# A minibinder on the surface of a Rhodobacterales thioesterase

The starting design was an 86-residue minibinder that laid strands, loops and a helix against a thioesterase from Rhodobacterales. All structures and binding outcomes described here came from computer prediction, and none was measured at the bench.

Target sequence: MVETDYGLPDSAGLVCWTGQVGPGDIDENGHMNVRSYDRVLEEADMAFFYTMGWTPEYPQVERKGFFRVEKHVRYQSELLLDAPLVATAWLIATDLKRFQLFFQLWHAQTRARAATMETLLLHMDLTSRRPAAMPQGPMAQNWTALQDLQDGVPVPQGIGRKVSFHKQD

Starting binder: MSKKEIEIVVRRKLNKKGWALALSYEDRLKLGNPGLVMLKVDESDPKNPKLIVFNPPDSPESEKYELVGEPKIEGKYVIAKIRAKK

The binder's Leu36 sat in a loop among the target's Leu14, Met52, Asn142, Ala145 and Leu146, and its backbone hydrogen-bonded to Asn142. Beside it, binder Met38 and Leu21 both met target Leu149. From the binder's first helix, Tyr25 lay along the target strand from Val15 to Thr18, while Arg28 formed a salt bridge with target Glu3. Two more salt bridges joined binder Arg12 to target Asp5 and binder Lys17 to target Asp151, and the binder's Pro57 and Asp58 rested near target Gln141 and Pro138.

Each variant was made from, and compared with, the best design up to that point, called the parent sequence.

## The first strand, the central loop and the edge

Arg12Lys lowered the predicted affinity sharply. Arginine in the binder's first strand had paired with target Asp5, whereas the lysine variant could not be placed on the target with confidence. Lysine keeps the charge but is shorter and offers fewer hydrogen-bond donors, so charge alone apparently did not preserve this arrangement.

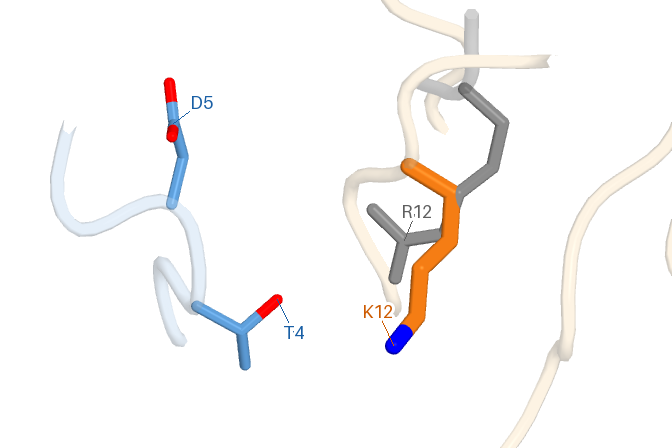
Arg12Lys near target Thr4 and Asp5, with the old side chain in gray, the new one in orange and target residues in blue. The close-ups each come from a single predicted structure, whose polar contacts are dashed; the text follows the consensus of the predictions, so the two can differ.

With Leu36Asn, predicted affinity was also far lower, and no reliable complex emerged. Leucine had nestled against target Leu14, Met52, Ala145 and Leu146. Asparagine is similar in size, but its amide needs hydrogen-bond partners that this largely nonpolar patch probably could not supply.

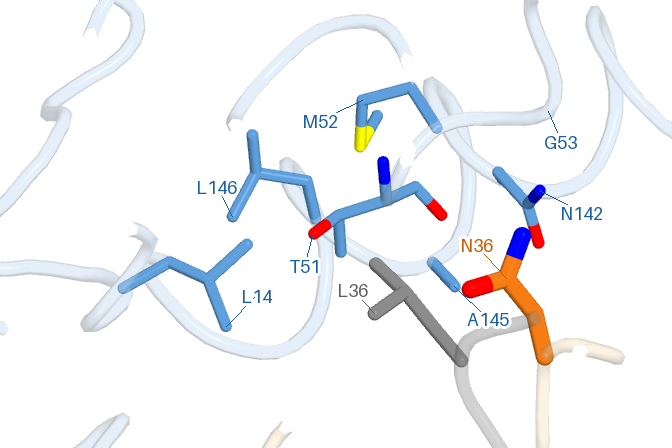
Leu36Asn among target Leu14, Met52, Asn142, Ala145 and Leu146.

Asp58Trp brought a large drop in predicted affinity. The loop aspartate had lain against target Gly137 and Pro138, and with tryptophan the binder's position became uncertain. A bulky ring may have been a poor substitute for a small, readily hydrated group at this edge.

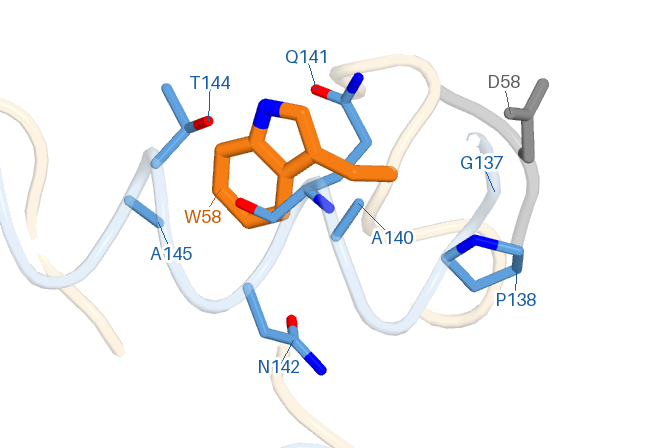
Asp58Trp beside target Gly137, Pro138 and Gln141.

## The helix and the polar rim

Arg12Asn, Trp19His and Tyr25Leu together raised the predicted affinity. Asn12 exchanged the salt bridge with target Asp5 for a hydrogen bond and packing with Thr4, showing that the bridge was dispensable in this setting. In the binder's second strand, His19 hydrogen-bonded to target Asp148, which tryptophan had only grazed. Leu25 still covered target Val15, Cys16 and Trp17, though no longer Thr18.

Elsewhere, binder Ser24, Arg28 and Asn33 gained contacts with target Thr4, Thr51 and Tyr50, respectively, while Leu21 and Arg28 lost theirs with Glu3. Histidine is a plausible partner for a carboxylate, but no mutation could be credited alone. All three were carried forward.

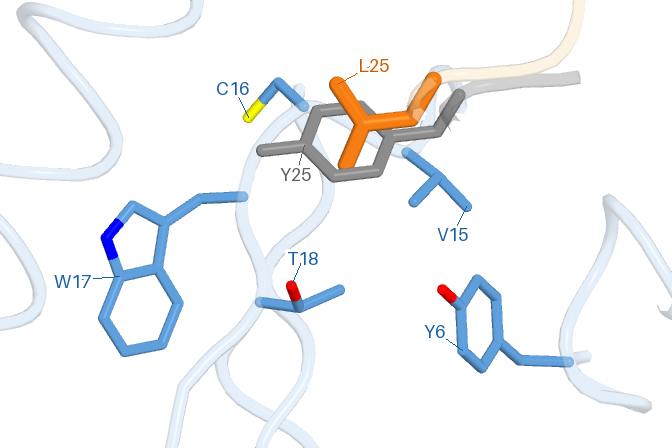
Tyr25Leu against target Val15, Cys16, Trp17 and Thr18.

Predicted affinity was higher again with Pro57Asp and Tyr77Phe. Proline had made light contact with target Gln141, and aspartate brushed both Gln141 and Pro138. In the binder's seventh strand, Phe77 lacked the hydroxyl of the tyrosine that had hydrogen-bonded to target Asp5, and it made no persistent contact. Binder Asn12 and Ser24 also stopped packing against target Thr4. These contacts did not explain the gain, but both mutations entered the parent sequence.

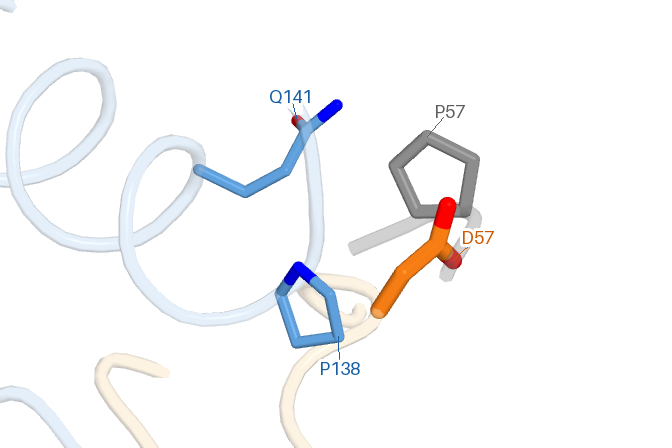
Pro57Asp beside target Pro138 and Gln141.

## The loops and their neighboring side chains

The variant combining Asn12Arg, Asn33Leu and Pro56His had much lower predicted affinity and no dependable placement. In the parent sequence, Asn12 had only skimmed target Glu3, while two loop residues made firmer contact, Asn33 with target Tyr50 and Thr51, and Pro56 with Gln141. Losing the rigid proline may have loosened its loop, although any of the three mutations could have been responsible.

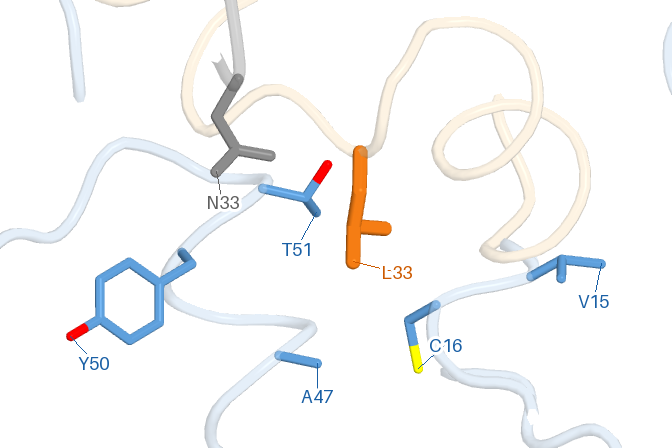
Asn33Leu near target Ala47, Tyr50 and Thr51.

Arg11Val with Lys16Ala reduced the predicted affinity greatly. In the first strand, valine just reached target Thr4, where arginine had made no lasting contact. In the following loop, alanine gave up the lysine's light touch on target Asp151 and Gly152, and the whole binder shifted. Removing two positive charges may have weakened attraction to this acidic surface.

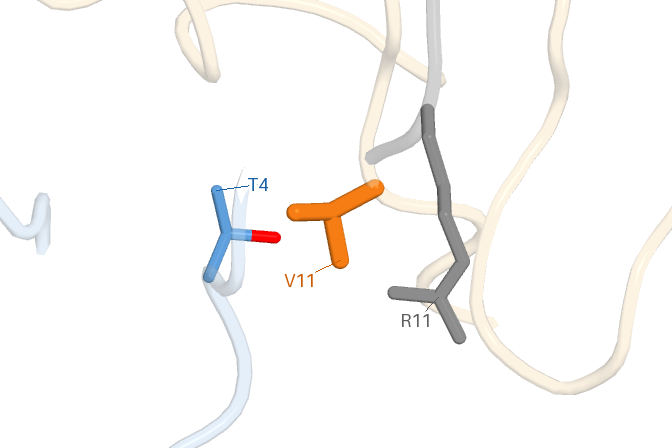
Arg11Val beside target Thr4.

Predicted affinity fell steeply for Asn33Leu, Met38Tyr and Asp58Thr, and the complex was left unresolved. Met38, in the binder's third strand, had fitted against target Ala145, Asp148 and Leu149, where a rigid ring might adapt less well than flexible methionine. The variant also disturbed the residues facing target Tyr50 and Pro138, so the cause remained open.

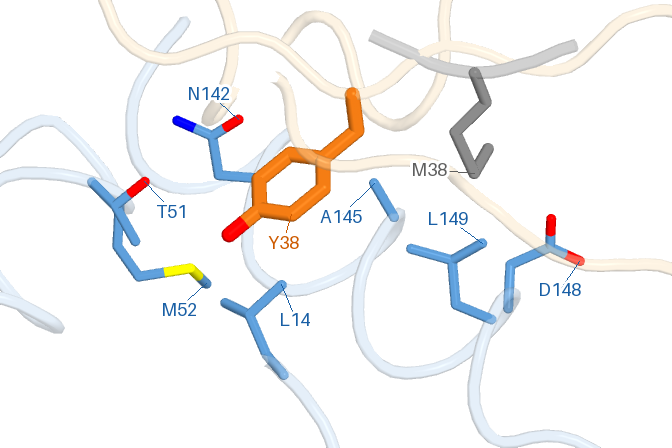
Met38Tyr near target Leu14, Ala145, Asp148 and Leu149.

A variant carrying Asn15Thr, Leu25Ala and Asp58Arg came out far lower in predicted affinity, without a convincing pose. The loop residue Asn15 had hydrogen-bonded to the backbone of target Asp148, a bond that threonine might not reach. Alanine offered much less surface than leucine to target Val15, Cys16 and Trp17, and arginine reversed the charge beside Pro138. Their separate costs were unknown.

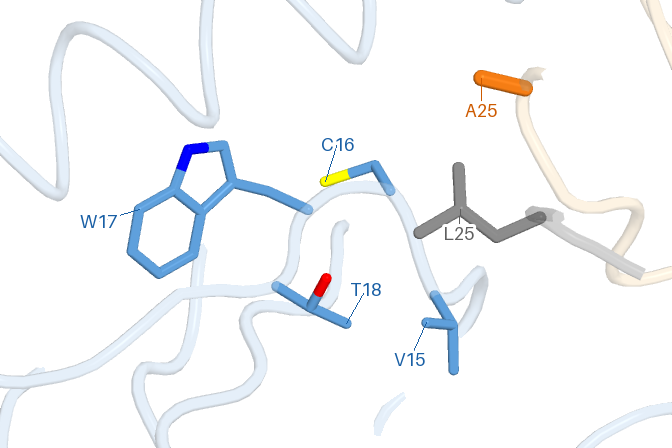
Leu25Ala opposite target Val15, Cys16 and Trp17.

Pairing Asn33Gly with Asp58Pro made the predicted affinity much lower. Gly33 retained only a trace of contact with target Tyr50 and none with Thr51, while Pro58 lost the aspartate's slight contact with Pro138. The loss of a side chain against Tyr50 was one likely cost, and both mutations could also have altered loop shape.

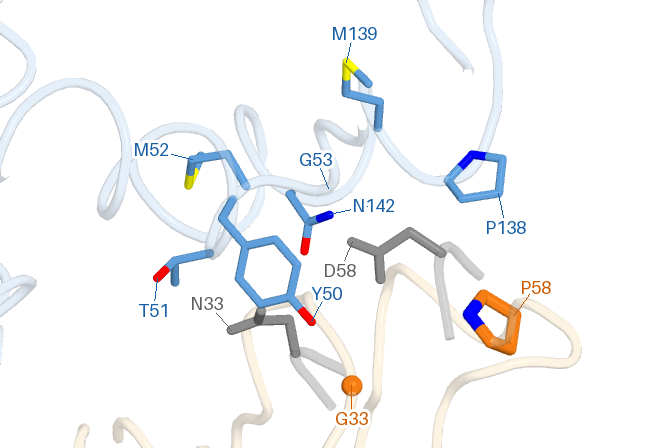
Asn33Gly and Asp58Pro with target Tyr50, Thr51 and Pro138.

Lys16Val, Leu25Ser and Asp58Tyr likewise gave a large fall in predicted affinity, and no trustworthy arrangement was found. The variant removed a positive charge near target Asp151 and put a ring beside Pro138. It also left a small polar group where leucine had covered target Val15 to Trp17. As with alanine, too little nonpolar surface at binder position 25 was a possible cause, though not an isolated one.

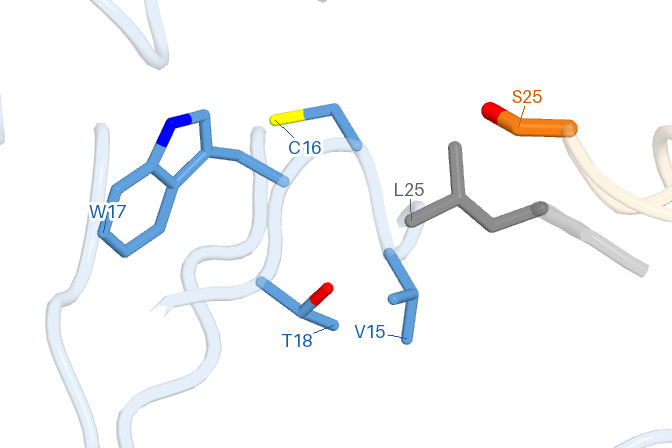
Leu25Ser opposite target Val15, Cys16 and Trp17.

For Arg11Leu, Asn12Trp and Leu36Glu, predicted affinity was far below that of the parent sequence, and the binding mode was unclear. The first two positions had made little or no contact. Leu36, however, had occupied the patch formed by target Leu14, Met52, Ala145 and Leu146. Burying a carboxylate there would be costly, which made glutamate the leading suspect, in keeping with the asparagine result.

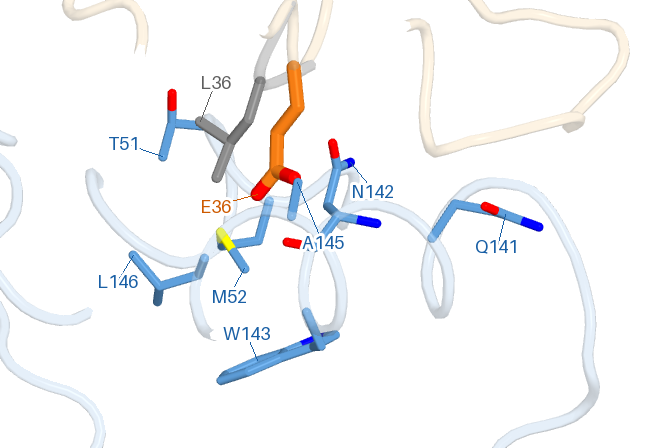
Leu36Glu near target Met52, Asn142, Ala145 and Leu146.

## The margins of the interface

Pro56Tyr and Asp58Met cut the predicted affinity severely. Tyr56 kept the proline's contact with target Gln141, extended to Thr144 and Ala145, and hydrogen-bonded to Asp148. Met58 lay more fully against target Pro138 than aspartate had, while binder Met38 lost contact with Asp148. The added contacts did not account for the decline, and they may have come at the expense of the loop's preferred shape.

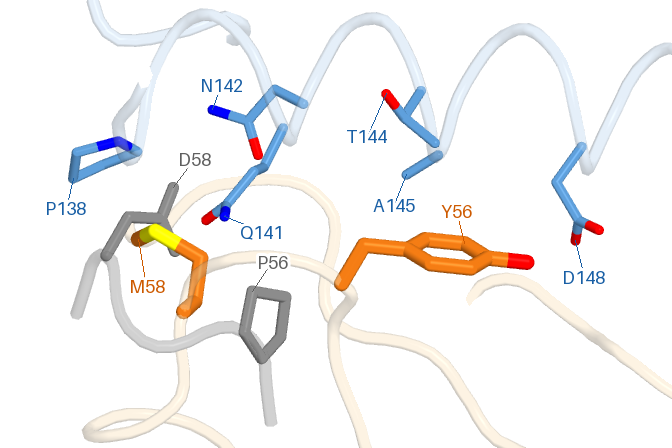
Pro56Tyr and Asp58Met with target Pro138, Gln141, Thr144, Ala145 and Asp148.

Much lower predicted affinity also followed Leu23Tyr and Asp58Leu. The loop residue Leu23 had grazed target Glu3, and tyrosine found no regular partner. Leu58 traded a faint contact with target Pro138 for packing and a backbone hydrogen bond with Gln141. Again the contacts gave no clear explanation, although every replacement of Asp58 had accompanied a large loss.

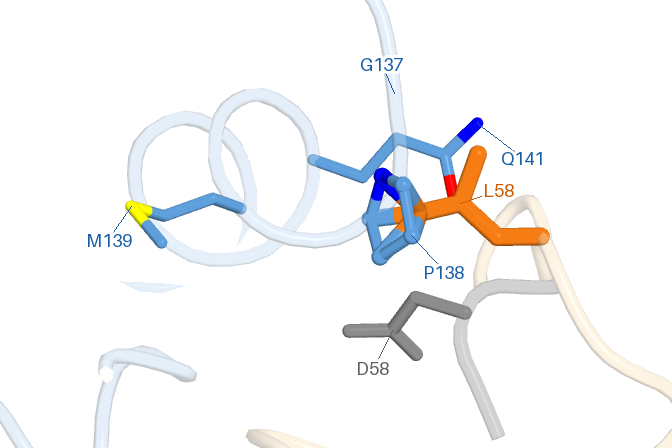
Asp58Leu beside target Pro138 and Gln141.

Lys16Arg on its own lowered the predicted affinity drastically, leaving the binder's location in doubt. Lysine had made only glancing contact with target Asp151 and Gly152, and arginine preserved its charge. The contacts did not explain so large an effect, but charge alone was evidently insufficient here.

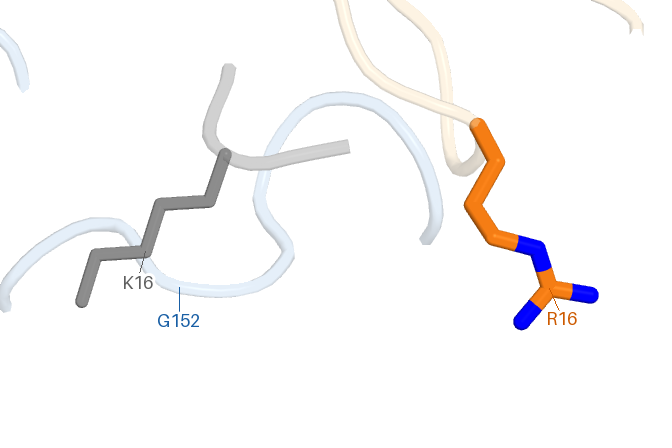
Lys16Arg near target Gly152.

## The central loop

Asn33Tyr gave higher predicted affinity. Tyrosine met the same target residues as asparagine, Tyr50 and Thr51, and binder Pro56 gained a contact with target Asn142. A broad ring with a polar tip probably suited this partly aromatic, partly polar surface. That reading also fitted the poor variants containing leucine or glycine here, although those had carried other mutations. Tyr33 became part of the parent sequence.

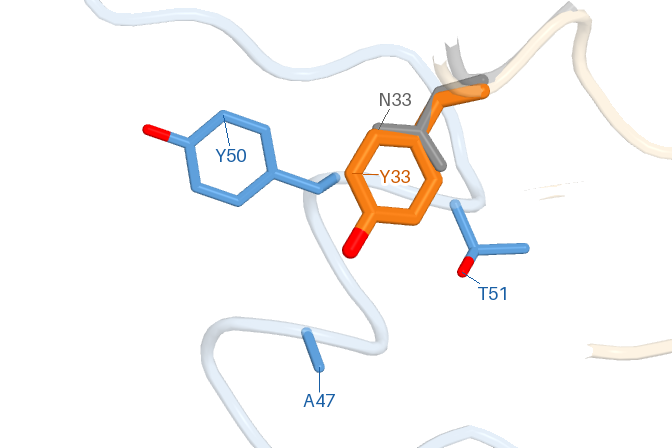
Asn33Tyr beside target Ala47, Tyr50 and Thr51.

With Leu23Ala, Tyr33Asn and Leu36Gln, predicted affinity dropped a long way and no well-defined complex remained. Leu23 had no consistent target contact by then. The other mutations withdrew the favorable ring from target Tyr50 and again put a polar group into the patch around Leu14 and Met52, so both probably contributed.

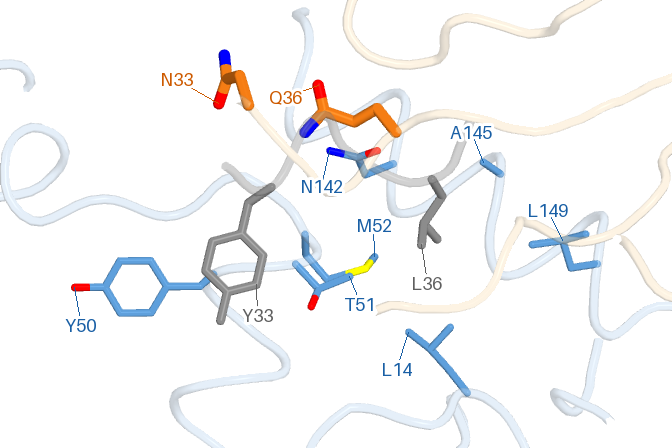
Leu36Gln and Tyr33Asn with target Leu14, Tyr50, Thr51 and Met52.

Gly35Lys left the predicted affinity far lower. Glycine had lightly touched target Thr51 and Asn142, whereas lysine lay against Gly53. Binder Leu21 and Pro56 gained contacts with target Leu14 and Ala145, respectively, but Tyr33 lost Thr51 and Leu36 lost its backbone hydrogen bond to Asn142. The added side chain seemed to displace the loop that held these two important residues.

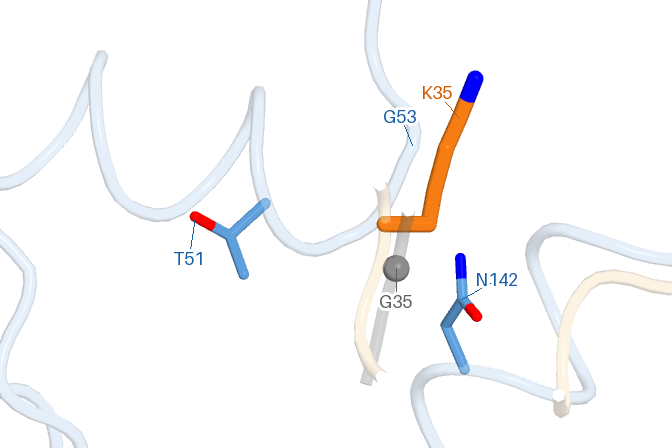
Gly35Lys near target Thr51, Gly53 and Asn142.

## The whole interface

The best design was the Asn33Tyr variant, which also carried Arg12Asn, Trp19His, Tyr25Leu, Pro57Asp and Tyr77Phe. Its predicted affinity was far higher than that of the starting design, and its interface was modelled with confidence.

Final binder: MSKKEIEIVVRNKLNKKGHALALSLEDRLKLGYPGLVMLKVDESDPKNPKLIVFNPDDSPESEKYELVGEPKIEGKFVIAKIRAKK

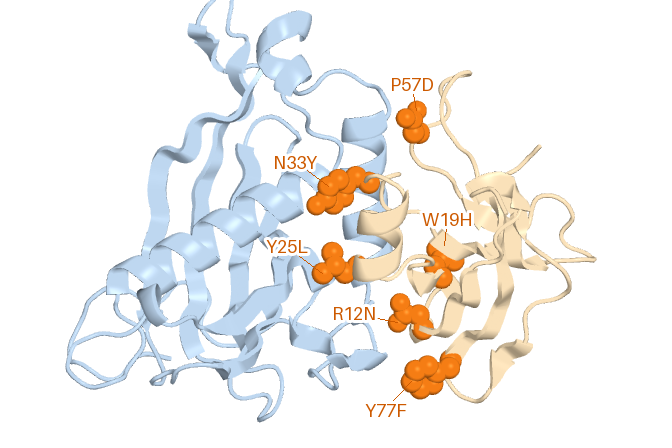
The final complex, with the target in pale blue, the binder in pale orange and side chains that differ from the start as orange spheres.

The predictions favored a nonpolar center. Binder Leu36 filled the patch at target Leu14, Met52, Ala145 and Leu146, with its backbone bonded to Asn142, while Met38 and Leu21 covered target Leu149. In the same loop as Leu36, they preferred glycine at position 35 and tyrosine at 33, against target Tyr50 and Thr51. A substantial nonpolar side chain such as Leu25 suited the target strand from Val15 to Trp17.

Around this center, the favored design met the target's acidic residues with cations and hydrogen-bond donors. Binder Lys13, Lys17, Arg28 and Lys40 formed salt bridges with target Asp10, Asp151, Glu3 and Asp148, respectively, and binder Asn15 and His19 hydrogen-bonded to Asp148.

The predictions disfavored polar groups at binder position 36 and lysine at 35. They also argued for retaining Lys16 and Asp58, despite their modest contacts, and, on the weaker evidence of combined mutations, against shrinking Leu25 or replacing Pro56 or Met38 with an aromatic residue.